# Designing a minibinder for a TY-Chap domain

A tryptophan lies among the strands of this binding site, with tyrosines and an aspartate nearby. The target is a TY-Chap central domain-containing protein from the Bacteroidota/Chlorobiota group, and the binder is an 89-residue minibinder that meets it with two helices and a loop.

Target sequence: MQQGIKHYYEIIENCIKDMGEDPISCRGELDGQWNLKRGSASVWVDVWEMESNKQIYFQLLSPVVGVPPANREGFFQELLQINHTLYGVAFTVKDNYAYIKMIREAQGLDKTEAAAMLDRIGYYADLYDDKLRDKYFGK

Starting binder: NDPNDPDDENSPKGMETIAAELDAYNNKRRKKEMIEFIIEVFIKLLKELIADFIEDLLNGKDKKQVVKDFLRKLKELTALFIDHLLAAL

Here is the predicted structure of the unmutated complex.
Amino acid sequence: MQQGIKHYYEIIENCIKDMGEDPISCRGELDGQWNLKRGSASVWVDVWEMESNKQIYFQLLSPVVGVPPANREGFFQELLQINHTLYGVAFTVKDNYAYIKMIREAQGLDKTEAAAMLDRIGYYADLYDDKLRDKYFGK
Amino acid sequence: NDPNDPDDENSPKGMETIAAELDAYNNKRRKKEMIEFIIEVFIKLLKELIADFIEDLLNGKDKKQVVKDFLRKLKELTALFIDHLLAAL
């Protein structure tokens, strides 16, 4: 059974309520956007219908740290090694910045799964943002 | 099954179409948040750099070396900030 996009908005906002935050204050500028903080980390939530296939997508994205100007090979190798240990999310690199990312079709998503993914990305982003910054850009 | 049908999300061409649309979505819809994040990180790191500089001066360290270290770190931080901001624009 396919659900409309508002069903998934409700799932996300109920997750935000369970985290102790006001979902209205977390909403981004556009429908289906939320901007969350998890410790030092920013987590961006997107729910949208893709025009080409009319499928609804659920994406979590957290900017973590910029790619360092030196020892780039070691940095990328470390991200790949960390990825081997991650659960349900992965480091990605775009435009000289490292993110932790998850994306899936929303169909079949329930509140328990969404909450688990939000917990994972928030935990990993908060854990690694200071660690990687200190290691590759440290004093 | 037509491997070149872009409307078939499971065909090779359909998968390429989905990937391109996802990338375009992220570039357009989260640009503001990325720019704000880059600025926020820069301000956080600049505050830490200034605090370290002031602490070193108050602890009586060699002023010339403390100023040199501060200026070098400020140059590096500013260059990274400019690079990240240009990439996000």
């Amino acid at each position: 059974m396919q659900q409309g996009i508002k069903h998934y908005y409700e799932i996300i906002e109920n997750c935000i309520k369970d985290m102790g935050e006001d979902p209205i204050s977390c909403r981004g500028e556009l429908d289906g956007q939320w901007n969350l903080k998890r410790g030092s980390a920013s987590v961006w939530v997107d729910v949208w219908e893709m025009e080409s296939n009319k499928q609804i997508y659920f994406q979590l994205l957290s900017p973590v740290v910029g790619v360092p100007p030196a020892n780039r090979e070691g940095f990328f190798q470390e991200l790949l090694q960390i990825n081997h240990t991650l659960y349900g999310v992965a480091f990605t690199v775009k435009d000289n910045y490292a993110y932790i990312k998850m994306i899936r079709e929303a169909q079949g998503l329930d509140k328990t799964e969404a909450a688990a993914m939000l917990d994972r990305i928030g935990y990993y982003a908060d854990l690694y943002d200071d660690k990687l910054r200190d290691k590759y850009f440290g004093k | 099954n037509d491997p070149n049908d872009p409307d078939d999300e499971n065909s090779p061409k359909g998968m390429e179409t989905i990937a391109a649309e996802l990338d375009a979505y992220n570039n357009k819809r989260r640009k503001k948040e990325m720019i704000e994040f880059i600025i926020e990180v820069f301000i956080k790191l600049l505050k830490e750099l200034i605090a370290d500089f002031i602490e070193d001066l108050l602890n009586g360290k060699d002023k010339k070396q403390v100023v040199k270290d501060f200026l070098r770190k400020l140059k590096e931080l500013t260059a990274l900030f400019i690079d990240h901001l240009l990439a996000a624009l």

Every structure here is predicted, and every binding outcome is computed from those structures rather than measured. Each variant is built on the running best, initially the starting binder.

## 1. E33T+F37W

Swapped into the running best, E33T+F37W does not appreciably alter predicted binding. On the binder's first helix, Thr33 rests against target Trp44 as the glutamate does. Trp37 keeps the phenylalanine's partners, reaches Trp44 and hydrogen-bonds to target Tyr97. Binder Lys44 loses its salt bridge to target Asp130, possibly offsetting that gain. Neither change is kept.

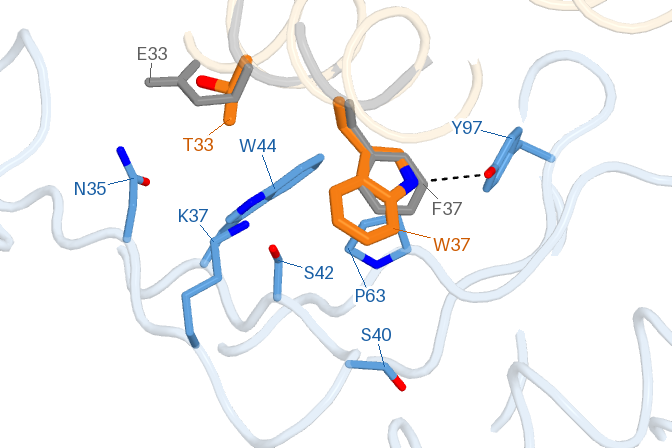
F37W and E33T, with old side chains gray and new ones orange, beside target Trp44, Pro63 and Tyr97 in blue. Only one of the repeated predictions is pictured each time, with dashes for its possible hydrogen bonds; the text goes by what most predictions agree on, which may be fewer bonds.

## 2. K32R+D52E

Following K32R+D52E, the binder is expected to hold the target about as tightly as the running best. Both first-helix changes preserve charge. Arg32 retains the salt bridge to target Glu29, while the longer Glu52 reaches target Lys139. Exposed salt bridges often add little because water competes for the charges. Both changes are dropped.

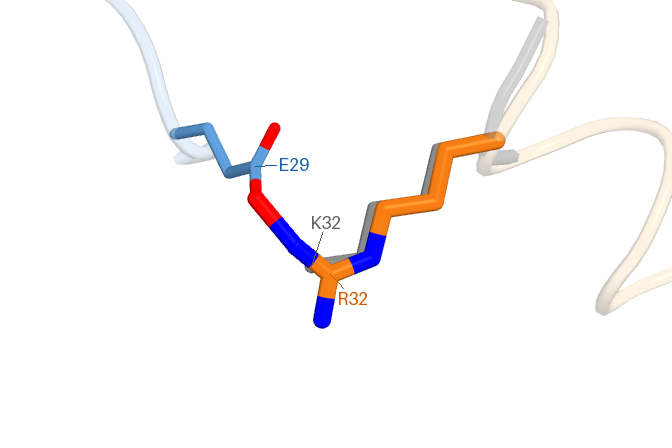
K32R beside target Glu29.

## 3. H84V

Against the running best, H84V is predicted to make a poorer binder. Valine still meets target Tyr97 from the second helix, but binder Lys44, Leu45 and Leu80 lose their respective contacts with target Asp130, Arg133 and Pro69. Histidine may help seat this whole region, and it stays.

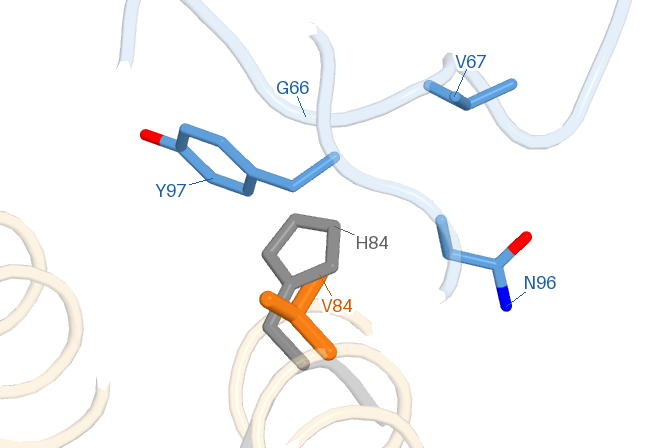
H84V among target Gly66, Val67, Asn96 and Tyr97.

## 4. E9K+N27Y+M34L

Modelled binding strength for E9K+N27Y+M34L seems level with the running best. In the binder's loop, Lys9 turns a like-charge encounter with target Glu105 into a salt bridge. On the first helix, Tyr27 gives up a hydrogen bond to target Lys94, and Leu34 keeps methionine's aromatic neighbours but loses target Pro63. These effects may cancel, and nothing is carried forward.

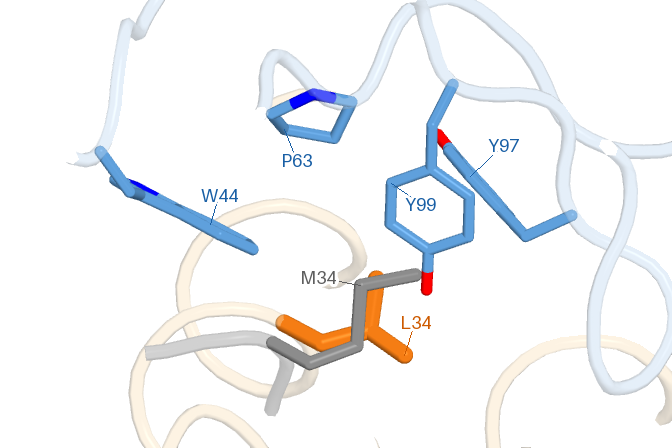
M34L with target Trp44, Pro63, Tyr97 and Tyr99.

## 5. E21Q+R30V+M34Y

Introducing E21Q+R30V+M34Y leaves computed binding about the same. Binder Arg30, on the first helix, pairs with target Asp46 and hydrogen-bonds to Asn35 and the target backbone; valine merely leans on target Tyr99. Gln21 preserves the glutamate's contacts, while Tyr34 retains only target Tyr97. The contacts do not explain why so much loss costs so little. The starting binder remains the running best.

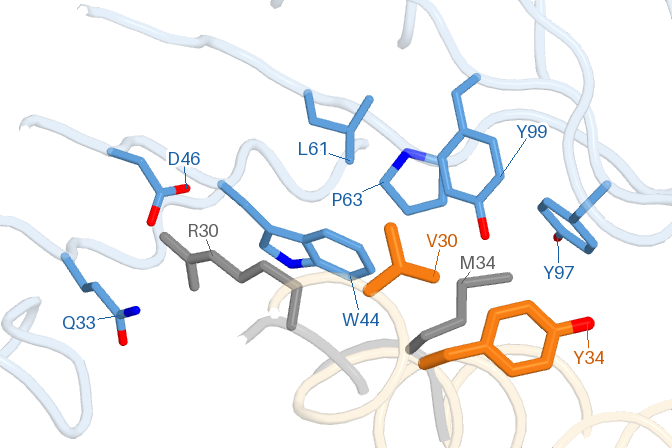
R30V and M34Y near target Trp44, Asp46, Tyr97 and Tyr99.

## 6. R29H

Following R29H, the binder is predicted to grip the target more tightly. Like arginine, this first-helix histidine lies against target Leu30 and makes a backbone hydrogen bond to target Gln33. The gains appear elsewhere: binder Leu22 reaches target Tyr57, and binder His84 hydrogen-bonds to the backbone of target Val67. The benefit may therefore be indirect. R29H is carried forward.

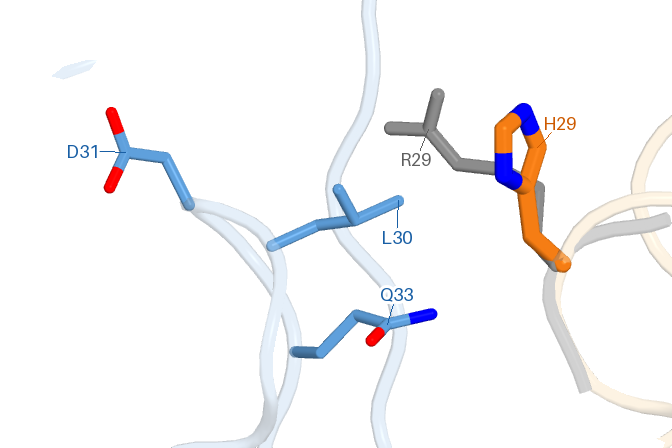
R29H beside target Leu30, Asp31 and Gln33.

## 7. L22F

Against the running best, L22F is predicted to leave binding essentially unchanged. From the first helix, phenylalanine covers the same target patch as leucine: Trp48, Met50, Tyr57 and Ile103. The larger side chain finds no new partner, and binder His84 loses its hydrogen bond to the target backbone. The change is set aside.

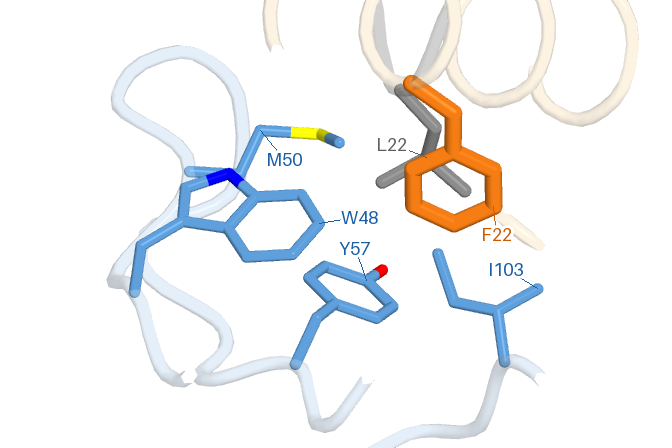
L22F against target Trp48, Met50, Tyr57 and Ile103.

## 8. F37Q+A87R

Computed affinity for F37Q+A87R looks similar to that of the running best. Binder Gln37 keeps target Pro63 but loses the ring's contacts with Ser42 and Tyr97. Near the end of the second helix, Arg87 extends beyond target Asp95 to Asn96, which also gains hydrogen bonds with binder Asp83 and His84. One region may compensate for the other. Neither change is retained.

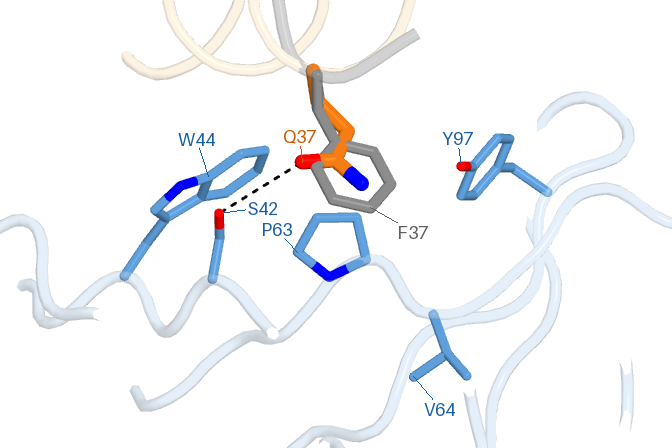
F37Q near target Ser42, Pro63 and Tyr97.

## 9. D23L+R30Y+F37H

Placed in the running best, D23L+R30Y+F37H makes no clear difference to predicted binding. Along the first helix, Leu23 forfeits the salt bridge to target Lys94. Tyr30 replaces arginine's network with hydrogen bonds to target Asp46 and Gln59, lying against Trp44 and Leu61. His37 loses target Ser42 but hydrogen-bonds to Tyr97. This alternative arrangement appears comparable and is not adopted.

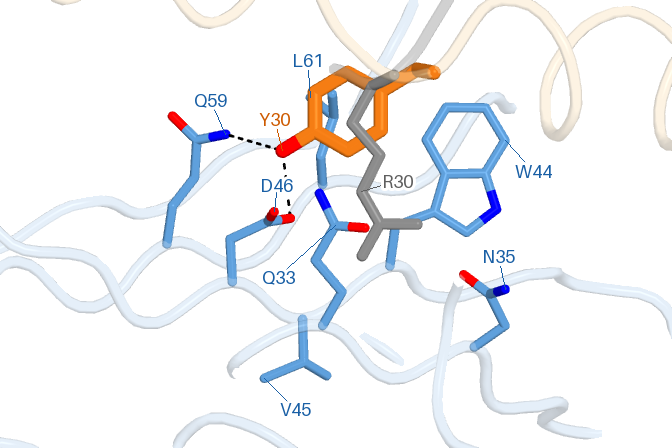
R30Y among target Trp44, Asp46, Gln59 and Leu61.

## 10. L22I+M34A

With L22I+M34A, the binder is expected to bind more tightly than the running best. Yet both first-helix positions lose contacts. Ile22 keeps only target Ile103, and Ala34 just grazes target Trp44 and Tyr99. Meanwhile, binder Glu21 gains hydrogen bonds to the backbone of target Glu51 and Ser52. Shorter side chains may let the helix settle differently, though neither change can be credited alone. Both are carried forward.

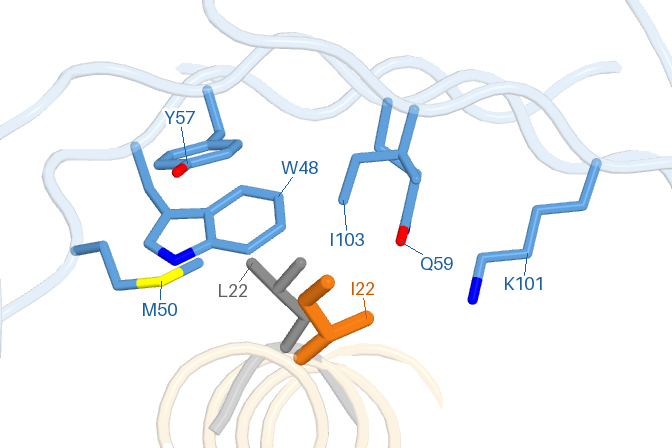
L22I with target Trp48, Met50, Tyr57 and Ile103.

## 11. E9Y

Compared with the running best, E9Y is predicted to give an equivalent binder. Tyrosine removes the loop's negative charge near target Glu105 and rests on target Gln55, while binder Glu21 loses its bond to the backbone of target Glu51. Relieving that repulsion seems insufficient here, and the change is dropped.

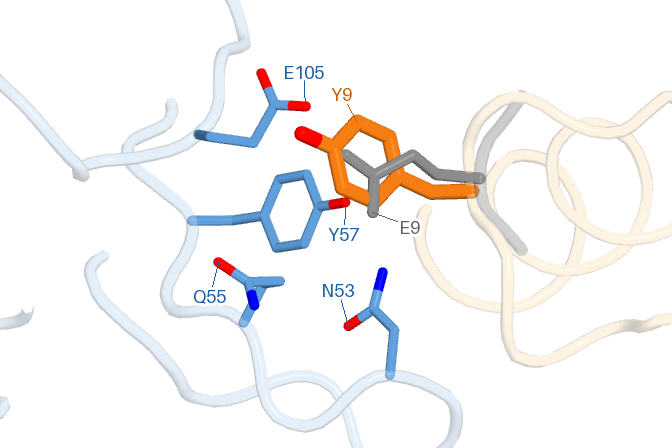
E9Y near target Asn53, Gln55 and Glu105.

## 12. D23L+F37L

Predicted binding strength for D23L+F37L is on a par with the running best. Binder Leu23 again gives up the salt bridge to target Lys94, while Leu37 holds target Pro63 and Tyr97 but not Ser42. Neither that bridge nor an aromatic ring at binder position 37 appears essential. The running best stands.

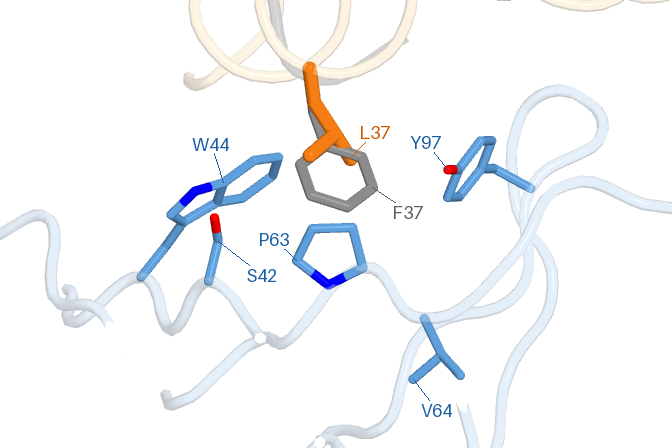
F37L beside target Ser42, Pro63 and Tyr97.

## 13. D7T+E9P+L77K

Swapped into the running best, D7T+E9P+L77K boosts predicted binding. In the loop, Thr7 only brushes target Ser52 and Asn53, as aspartate does, and Pro9 removes the like charge near target Glu105. On the second helix, Lys77 skims target Lys139, where leucine has no lasting contact. No firm new contact explains the gain, although a stiffer, less acidic loop might contribute. All three changes are kept.

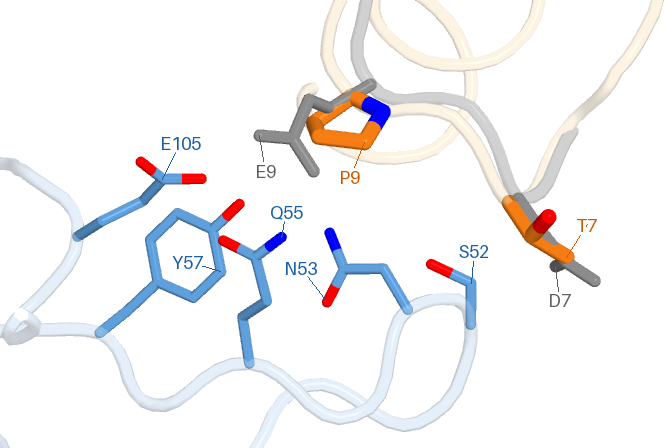
E9P and D7T near target Ser52, Asn53, Gln55 and Glu105.

## 14. E33I+A88K

Following E33I+A88K, the binder is expected to hold the target less tightly. Ile33 keeps target Trp44 and adds Asn35. At the end of the second helix, Lys88 replaces alanine's glancing contact with a salt bridge to target Asp95 and a hydrogen bond to Tyr99. The added contacts do not account for the decline; stripping water from lysine might cost more than they return. Both changes are discarded.

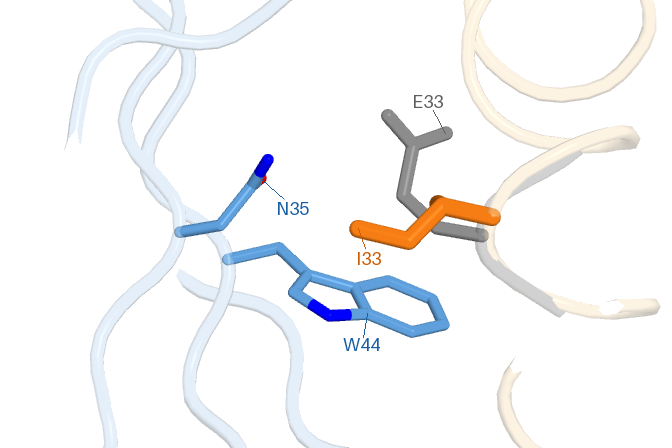
E33I beside target Asn35 and Trp44.

## 15. I18L+A87R+A88H

Against the running best, I18L+A87R+A88H is predicted to yield a weaker binder. First-helix Leu18 keeps target Met50 and adds Tyr57. Arg87 reaches target Asn96, and His88 engages target Asp95, Tyr97 and Tyr99. However, binder Glu21 and His84 lose their bonds to the backbone of target Glu51 and Val67, respectively. Extra bulk at the second helix's tip may shift the binder. None of these changes is kept.

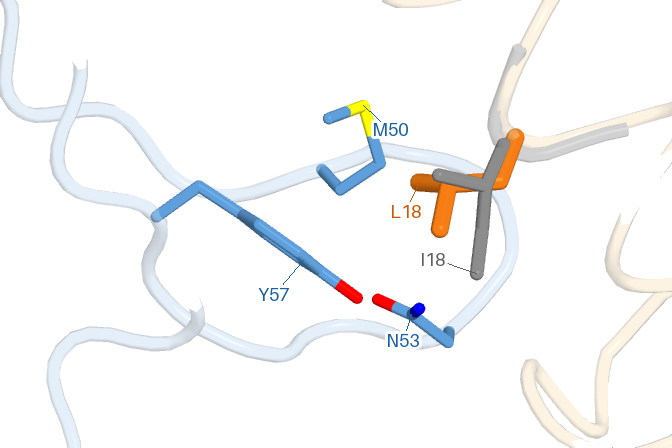
I18L with target Met50, Asn53 and Tyr57.

## 16. H29V

Modelled affinity for H29V seems level with the running best. Valine makes only faint contact with histidine's partners, target Leu30 and Gln33. Binder Asp23 and Asn27 let go of target Lys94, while binder Lys44 pairs with target Asp130. The earlier gain at position 29 may thus owe more to removing arginine than to adding histidine. His29 stays.

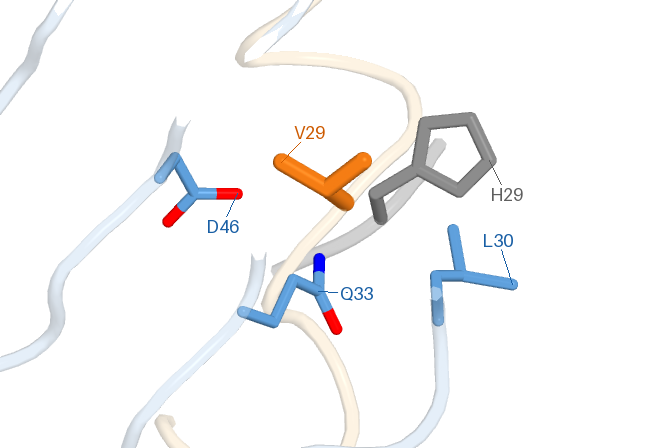
H29V near target Leu30, Gln33 and Asp46.

## 17. E21K+Y25S+A88S

Introduced into the running best, E21K+Y25S+A88S severely impairs predicted binding. On the first helix, Lys21 still touches target Met50 but loses glutamate's hydrogen bonds to the Glu51–Ser52 loop. Ser25 gives up tyrosine's hydrogen bond to target Asp46 and most of its contact with Trp48. Ser88, like alanine, hardly reaches target Asp95. The first-helix losses are plausible causes, though no change is tested alone. All are discarded.

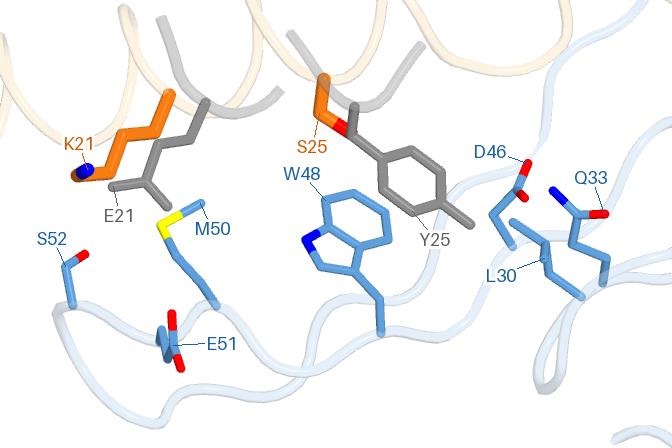
E21K and Y25S with target Asp46, Trp48, Met50, Glu51 and Ser52.

## The overall best design

Variant 13 is the overall best, carrying D7T+E9P+L22I+R29H+M34A+L77K. It is predicted to bind far better than the starting binder, and its interface is modelled with confidence.

Final binder: NDPNDPTDPNSPKGMETIAAEIDAYNNKHRKKEAIEFIIEVFIKLLKELIADFIEDLLNGKDKKQVVKDFLRKLKEKTALFIDHLLAAL

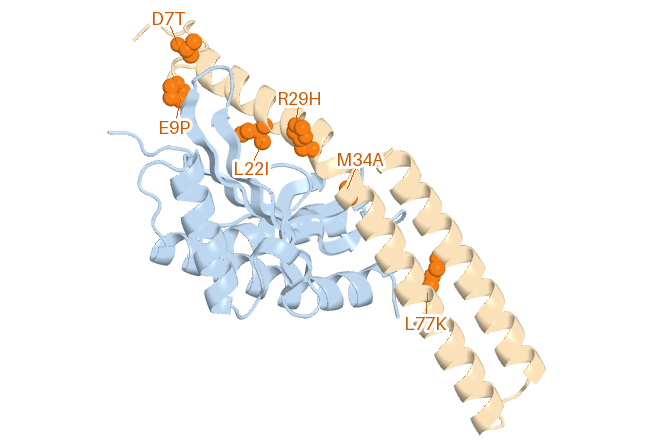
The final complex, with the target pale blue, the binder pale orange and side chains that differ from the start as orange spheres.

## What this target wants from a binder

The predictions favor a first helix that combines hydrogen bonding with packing across the target's strands. Binder Glu21 offers a carboxylate to the target's Glu51–Ser52 loop, while binder Tyr25 offers a ring to target Trp48 and a hydroxyl to Asp46. On the second helix, His84 sits against target Tyr97 and bonds to the Val67 backbone, and is preferred over valine.

Compact side chains, Ile22 with Ala34, are favored as a pair, as is the combination of Thr7, Pro9 and Lys77. Binder position 29 suits histidine or valine. Arg30 and Phe37 are well connected, yet variants replacing them alongside other changes hold level, so both positions appear adaptable.

The predictions argue against arginine at binder position 29 and against losing Glu21 and Tyr25 together. Alanine is the cautious choice at position 88, since every variant replacing it fares worse, although always with other changes present. Adding bulk or salt bridges simply to make more contacts brings no reliable gain in predicted binding.